The target is a MoaD/ThiS family protein from Candidatus Bathyarchaeota archaeon.

Target sequence: MRVKIRLLGVLRDAGGLKEMIIDAPDGSTVGSIIKQMMADDDAIRKALWDESVNSPIPNALIMLDGVEVNNLQGTKTPTQPNQELVLLSVVHGG

Starting binder sequence: PFSFRKFILIRMRKPDNRPLMNELVPFINALLKKEDEEDDDDDADAVDAAIDAMFDSLWEKLSQ

Predicted structure:
Amino acid sequence: MRVKIRLLGVLRDAGGLKEMIIDAPDGSTVGSIIKQMMADDDAIRKALWDESVNSPIPNALIMLDGVEVNNLQGTKTPTQPNQELVLLSVVHGG
Amino acid sequence: PFSFRKFILIRMRKPDNRPLMNELVPFINALLKKEDEEDDDDDADAVDAAIDAMFDSLWEKLSQ
């Protein structure tokens, strides 16, 4: 199952890309796709992941097909093939 | 160290601030649409500047 991720803010600098495609198992959630993305890139994890709550939510605006996931089921929101996930990290020091 | 923008984002997610969140989300979607339609090369600085200005505006509204 393919999901497109668009990166904004410090995530573009950390990942070196404006966007990427994640090929995830069917039934993957927003959270599992994000974890799969950061497993391959420690710089992205450092720019996104809040270790105190073990979640990207405090550090980033996350939208699925143009809808913020906090209006859905948060990181447990199920995804479908070819959806677009937008990540805007707000953590870039100061 | 506490991030100014992280503070804004946490505040925006409170139910009382839903109208401000409804302002931010369409703004981001419009930036992405504009980026897709125009030019990718040097637009990253313009996108970052637009996002910066939006967070400054939100801070002023939250500080009322």

Every structure and binding outcome described here was computed by a structure prediction model, and none was measured in the laboratory.

## Mutant 1: V47I

The first template was the starting binder itself. The substitution V47I fell in the binder's helix 3, where V47 only grazed the target's L8. Isoleucine is a slightly larger version of valine, equally nonpolar, so the character of the side chain was preserved.

Predicted binding was essentially unchanged, and the template stayed as it was. I47 made the same glancing contact with L8. The likely reason is that one extra carbon added little at the edge of the interface, where the residue had little to press against.

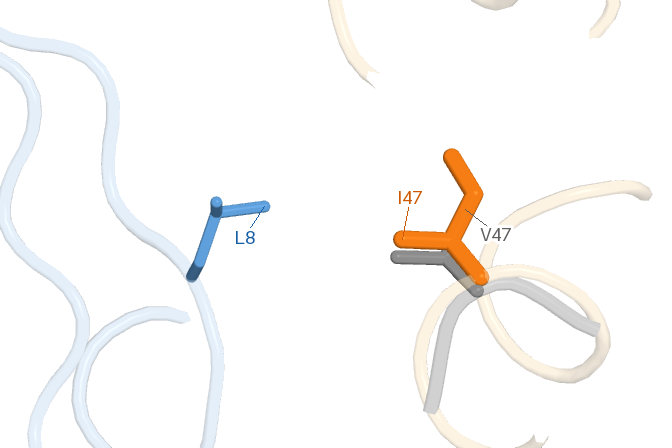
Close-up of V47I, with the old side chain in gray, the new one in orange and the target's L8 in blue. Throughout, dashed lines are the polar contacts of just the one model drawn; the description keeps to bonds found in a majority of the models.

## Mutant 2: N22D

N22 sat in the binder's helix 2 and had no lasting contact with the target. The substitution N22D kept the side chain about the same size but exchanged a neutral amide for a negatively charged acid.

This mutant scored above the template, so D22 was carried forward. The new aspartate did not touch the target either, and the one recorded change nearby was a loss: the binder's M21 no longer rested against the target's E68. The contacts therefore do not explain the gain. An effect on the binder itself is possible, but nothing in the interface demonstrates it.

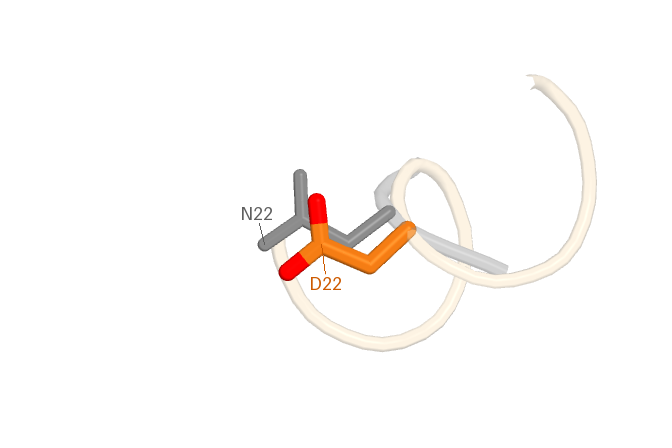
Close-up of N22D, where no target residue lies near enough to be drawn.

## Mutant 3: D45K

D45, in the binder's helix 3, was also free of steady contact with the target. D45K reversed its charge, replacing a short acid with a long, flexible base.

The calculation neither favored nor disfavored the change, and the template, with D22, was retained. K45 found no partner on the target. With no target group close by, even a full charge reversal probably had little to act on.

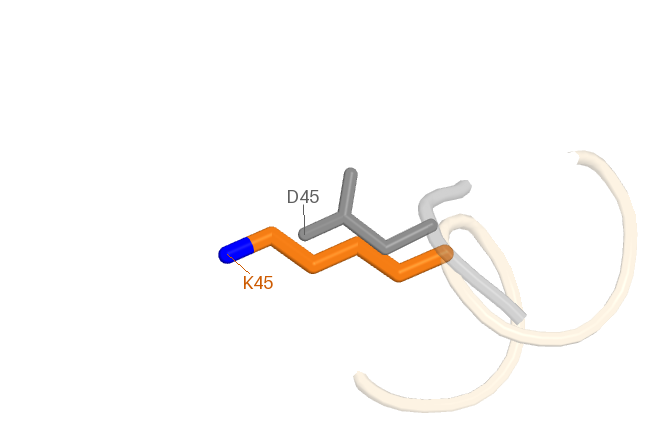
Close-up of D45K, where no target residue lies near enough to be drawn.

## Mutant 4: I8V

I8 was in the binder's helix 1 and made no steady contact with the target. The substitution I8V trimmed one carbon from the side chain and left it nonpolar.

Predicted affinity increased, and V8 joined D22 in the template. V8 itself stayed clear of the target, but contacts shifted around it. The binder's S3 now lay against the target's H92, and K6 against V90, while R13 lost its contact with I57 and I28 its contact with L88. With two gains and two losses, the contact pattern gives no clear reason for the improvement.

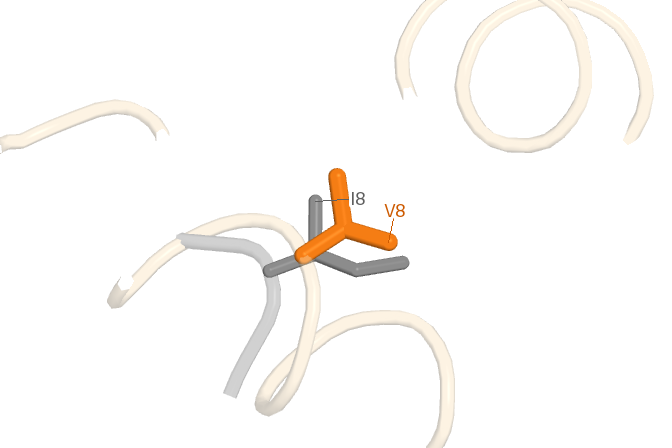
Close-up of I8V, where no target residue lies near enough to be drawn.

## Mutant 5: K6F

In the template, the binder's K6, on helix 1, lay along the target's P58 and V90 and formed a hydrogen bond with N59. K6F replaced this long, positively charged side chain with a bulky aromatic ring.

Predicted binding was weaker, and K6 was kept. F6 still met V90, but its contact with P58 and its hydrogen bond to N59 were gone. Phenylalanine's side chain can neither form hydrogen bonds nor carry a charge, which probably made it a poor replacement beside the polar N59.

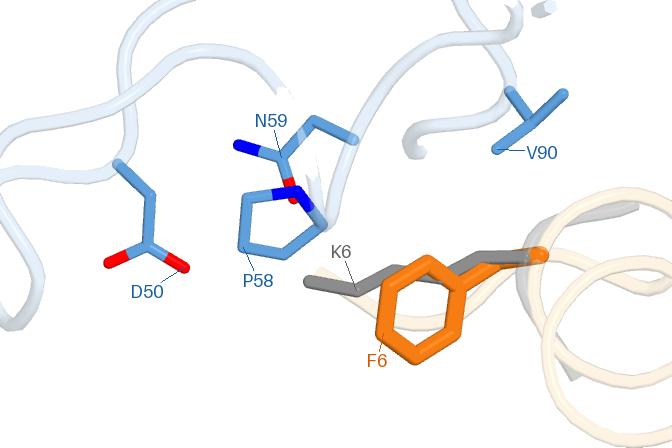
Close-up of K6F, with the target's D50, P58, N59 and V90.

## Mutant 6: E35D

E35, near the end of the binder's helix 2, formed salt bridges with two target arginines, R6 and R12. E35D preserved the negative charge but shortened the side chain by one carbon.

This substitution was strongly disfavored by the calculation, and E35 remained in the template. Surprisingly, D35 kept both salt bridges and added a third, to the target's K18. Elsewhere, R13 reached N70, V25 reached G66, and the backbone of L32 hydrogen-bonded to R6, while S3 left H92. A count of contacts would not have foreseen this result. The shorter acid may have held the arginines only at some cost to the surrounding fit, but the contacts do not show that directly.

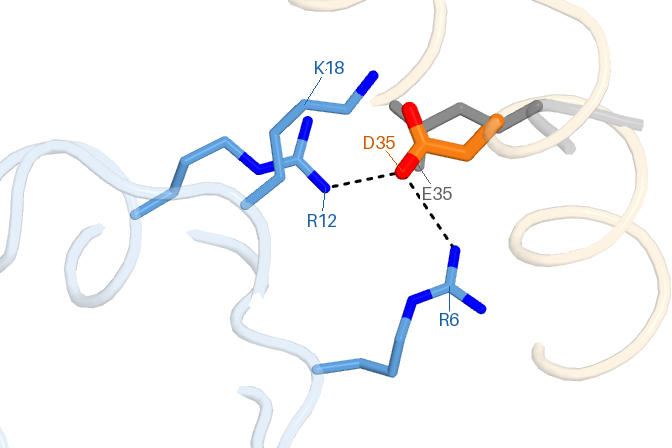
Close-up of E35D, with the target's R6, R12 and K18.

## Mutant 7: L32Y and E35A

Two substitutions were made together on helix 2. L32 was nestled against the target's R6, L8 and V86, and E35 held its salt bridges with R6 and R12. L32Y introduced a larger aromatic side chain with a polar hydroxyl, and E35A cut the acid back to a small, uncharged stub.

The double mutant scored below the template, which was left unchanged. Y32 hydrogen-bonded to the target's E84 and lay against E84 and V86, but it gave up R6 and L8. A35 touched nothing steadily. N29 moved against G66, and the binder's D36 came near the target's E19 and E84, which share its negative charge. Losing the acid that paired with two arginines is a likely part of the cost, though the pair cannot be separated.

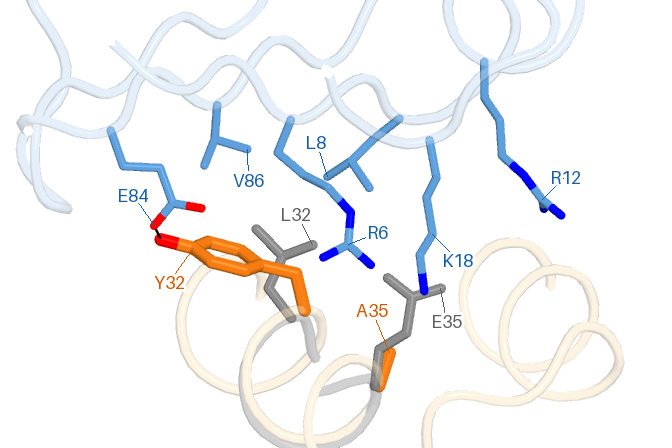
Close-up of L32Y and E35A, with the target's R6, L8, R12, K18, E84 and V86.

## Mutant 8: R13N

R13, on the binder's helix 1, did two jobs: its side chain hydrogen-bonded to the target's backbone at I57 and A60, and it formed a salt bridge with E68. R13N substituted a much shorter side chain, polar but uncharged.

Predicted affinity was lower, so R13 stayed. N13 lost all of those interactions and merely brushed N70, while V25 gained a contact with E68. Asparagine has neither arginine's length nor its positive charge, which probably accounts for the loss.

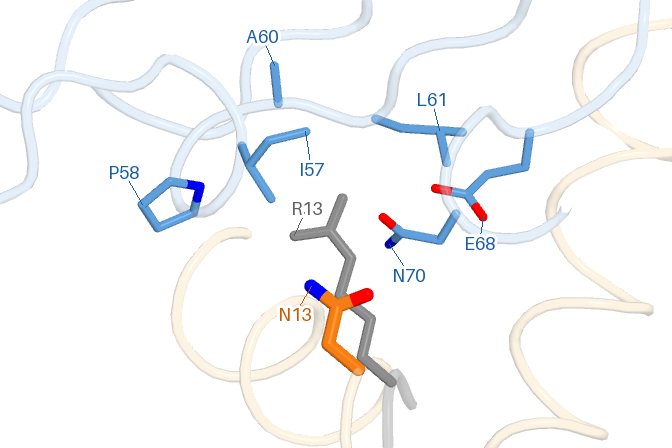
Close-up of R13N, with the target's I57, P58, A60, L61, E68 and N70.

## Mutant 9: N29T and D48M

N29, on helix 2, used its side chain to hydrogen-bond to the backbone of the target's G66. D48, on helix 3, was only marginally in touch with G9. N29T brought in a smaller side chain with a hydroxyl, and D48M exchanged an acid for a long, nonpolar side chain.

The calculation disfavored the pair, and neither was adopted. T29 had only slight contact with M63 and G66, without the hydrogen bond, whereas M48 settled against G9. L9 also gained L61 and R13 regained I57, but S3 lost H92. The missing hydrogen bond may have contributed, yet with two substitutions made at once the blame cannot be assigned.

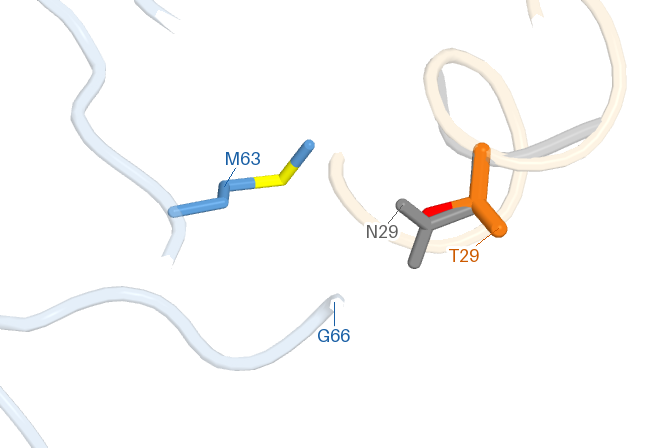
Close-up of N29T, with the target's M63 and G66.

## Mutant 10: P26A

P26 lay within the binder's helix 2 and made no steady contact with the target. P26A replaced it with alanine, a small residue well suited to helices.

Predicted binding was stronger, and A26 entered the template alongside D22 and V8. A26 did not contact the target, but I28, two positions along, now rested against L8. Proline lacks the backbone hydrogen that helices normally use for hydrogen bonding, so its removal probably suited helix 2 and the side chains it presents.

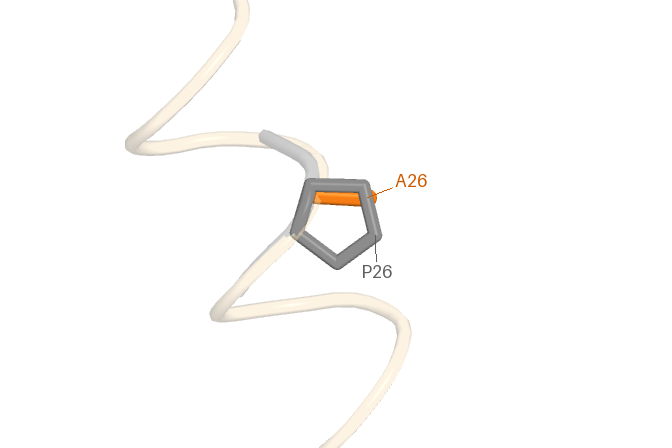
Close-up of P26A, where no target residue lies near enough to be drawn.

## Mutant 11: L24I

L24, also on the binder's helix 2, sat against the target's L61, one nonpolar side chain on another. L24I kept the same number of carbons but moved the branch point closer to the backbone.

Predicted affinity dropped sharply, and L24 was retained. I24 no longer held L61. M21 moved onto L61 and E68, and F55 onto V90, but I28 lost L8. Since size and polarity were matched, the difference in shape is the likely culprit: isoleucine extends less far than leucine.

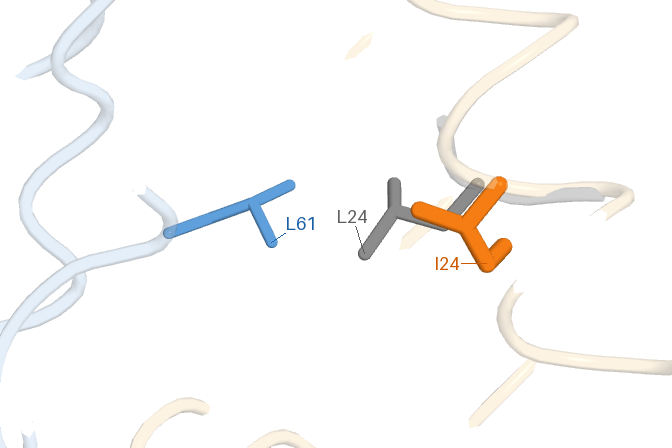
Close-up of L24I, with the target's L61.

## Mutant 12: N29D and D41E

N29 again held its hydrogen bond to the backbone of the target's G66, while D41, in the loop after helix 2, lightly touched K18. N29D turned the amide into an acid of similar size, and D41E lengthened an existing acid by one carbon.

The double mutant came out level with the template, which did not change. D29 lost the hydrogen bond and only skimmed M63 and G66, and E41 made no steady contact. R18 gained N71 and M21 gained E68, but E35 lost its salt bridge with R6. Gains and losses may have offset one another, though the contacts cannot establish that.

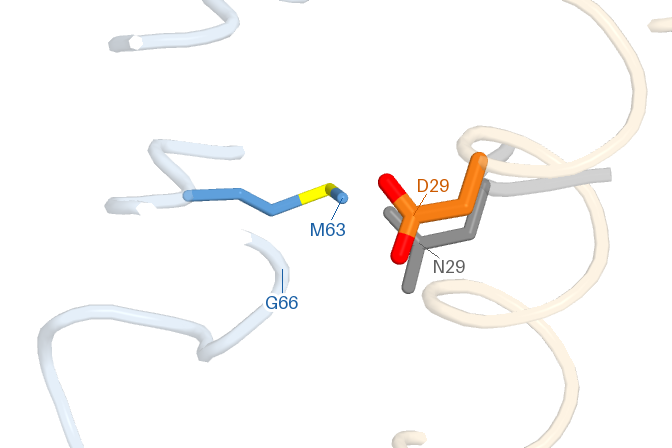
Close-up of N29D, with the target's M63 and G66.

## Mutant 13: K6Q

K6 was substituted a second time. In the current template it hydrogen-bonded to the target's N59 and lay against V90. K6Q offered a shorter side chain that could still form hydrogen bonds but had no charge.

Once more, the mutant scored below the template, and K6 stayed. Q6 kept N59 and V90 and even added a hydrogen bond to the backbone of P58, while L9 gained L61 and M21 gained E68. Hydrogen bonding alone was evidently not enough. What Q6 and F6 both lacked was lysine's positive charge, a plausible asset near the target's acidic D50.

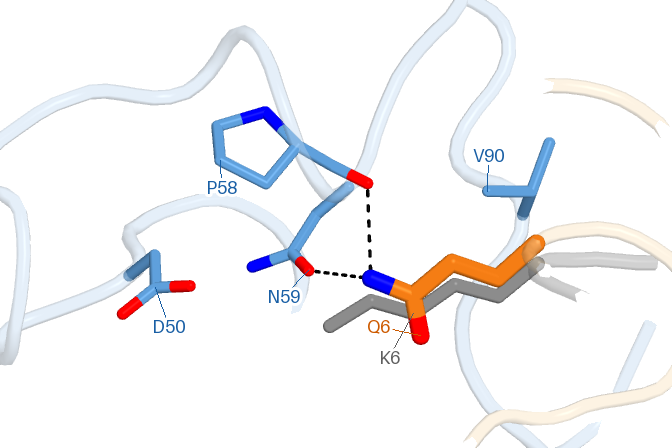
Close-up of K6Q, with the target's D50, P58, N59 and V90.

## Mutant 14: R5Y

R5, on the binder's helix 1, lay against the target's V90. R5Y exchanged its long, charged side chain for an aromatic ring bearing a hydroxyl.

Predicted binding became weaker, and the substitution was dropped. Y5 kept the contact with V90. Around it, K6 formed a salt bridge with D50 and met P58, and F55 reached V90, so the contacts do not account for the decline. Loss of the positive charge is one possibility, although no charged partner for R5 was seen on the target.

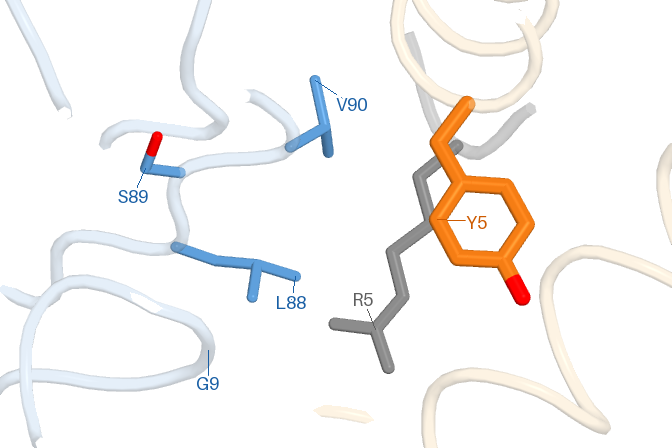
Close-up of R5Y, with the target's G9, L88, S89 and V90.

## Mutant 15: R5K and R18Q

R5 still leaned on the target's V90, and R18, at the start of helix 2, made slight contact with N71. R5K retained the positive charge in a slimmer side chain, and R18Q replaced a charged side chain with a neutral, polar one.

The pair was favored by the calculation, and both K5 and Q18 were carried forward. K5 stayed against V90 and Q18 remained close to N71, while M21 gained E68 and F55 gained V90. Those added contacts fit the better prediction, but credit cannot be divided between the two substitutions.

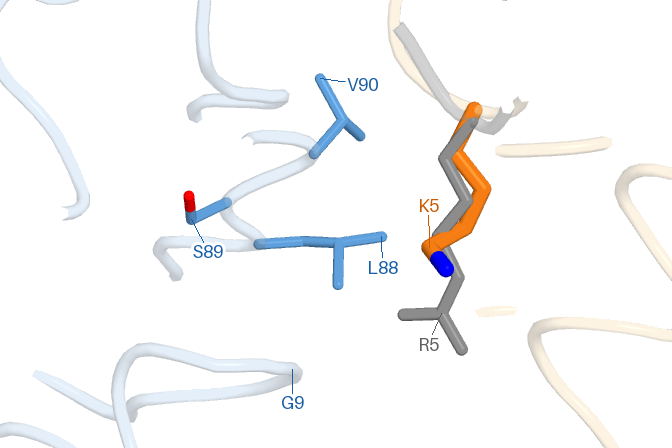
Close-up of R5K, with the target's G9, L88, S89 and V90.

## Mutant 16: M21Y and D36W

M21, on helix 2, rested against the target's E68, and D36, at the far end of the same helix, formed a salt bridge with R6. M21Y introduced an aromatic ring with a hydroxyl, and D36W replaced a small acid with the largest nonpolar side chain.

The double mutant scored far below the template, and neither substitution was kept. Y21 gained a hydrogen bond to E68 and contacts with N70 and N71, but W36 could only lie against R6. K6 paired with D50, R13 met N70 and V25 met E68, while K6 lost V90, V25 lost M63 and I28 lost L8. The lost salt bridge and nonpolar contacts probably outweighed the new ones, with the two substitutions' shares unknown.

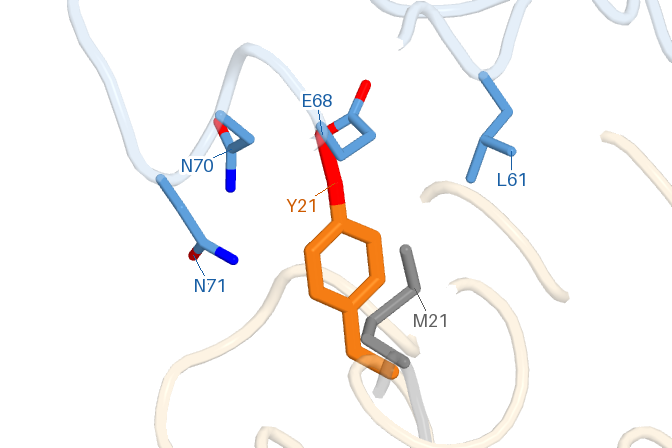
Close-up of M21Y, with the target's L61, E68, N70 and N71.

## The final design

The best design overall was the mutant that introduced K5 and Q18. It carried N22D, I8V, P26A, R5K and R18Q, and its predicted affinity was far higher than that of the starting binder.

Final binder sequence: PFSFKKFVLIRMRKPDNQPLMDELVAFINALLKKEDEEDDDDDADAVDAAIDAMFDSLWEKLSQ

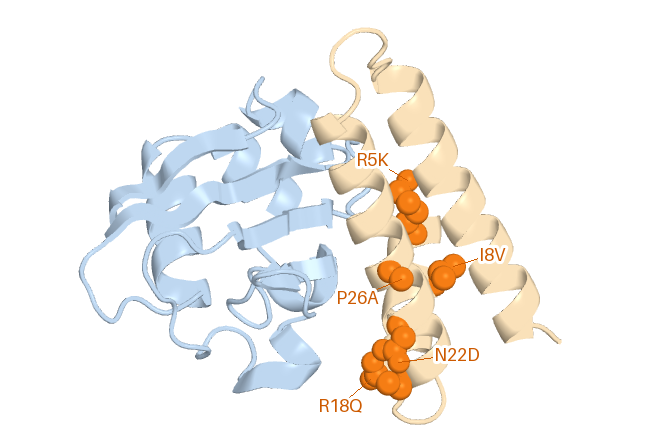
The whole final complex, with the target in pale blue, the binder in pale orange and the side chains that differ from the start as orange spheres.

## What this target wants from a binder

The predictions favor a nonpolar stripe along helix 2, where the binder's L24, V25, I28 and L32 meet the target's L61, M63, L8 and V86. L24 was the clearest case, since even isoleucine was much worse there. I51 and F55 on helix 3 extend this surface to L88 and V90, but they were never varied.

Around the stripe, charge should complement the target. Position 13 favors a long, positive arginine that can reach E68 and the backbone at I57 and A60. Position 6 favors lysine over both phenylalanine and glutamine. Position 35 favors glutamate facing R6 and R12: aspartate was much worse, and alanine was worse in a double mutant. D36 also pairs with R6, but it was replaced only together with M21. At position 5, tyrosine was worse, while lysine was better in company with R18Q.

The value of N29's hydrogen bond to G66 remains uncertain: both mutants that lost it carried a second substitution, and one was worse while the other was level. Away from the contacts, N22D, I8V and P26A each improved the prediction, so residues that never touch the target still deserve attention. The main things to avoid are shortening or neutralizing the charged side chains that face the target, reshaping L24, and placing a proline inside helix 2.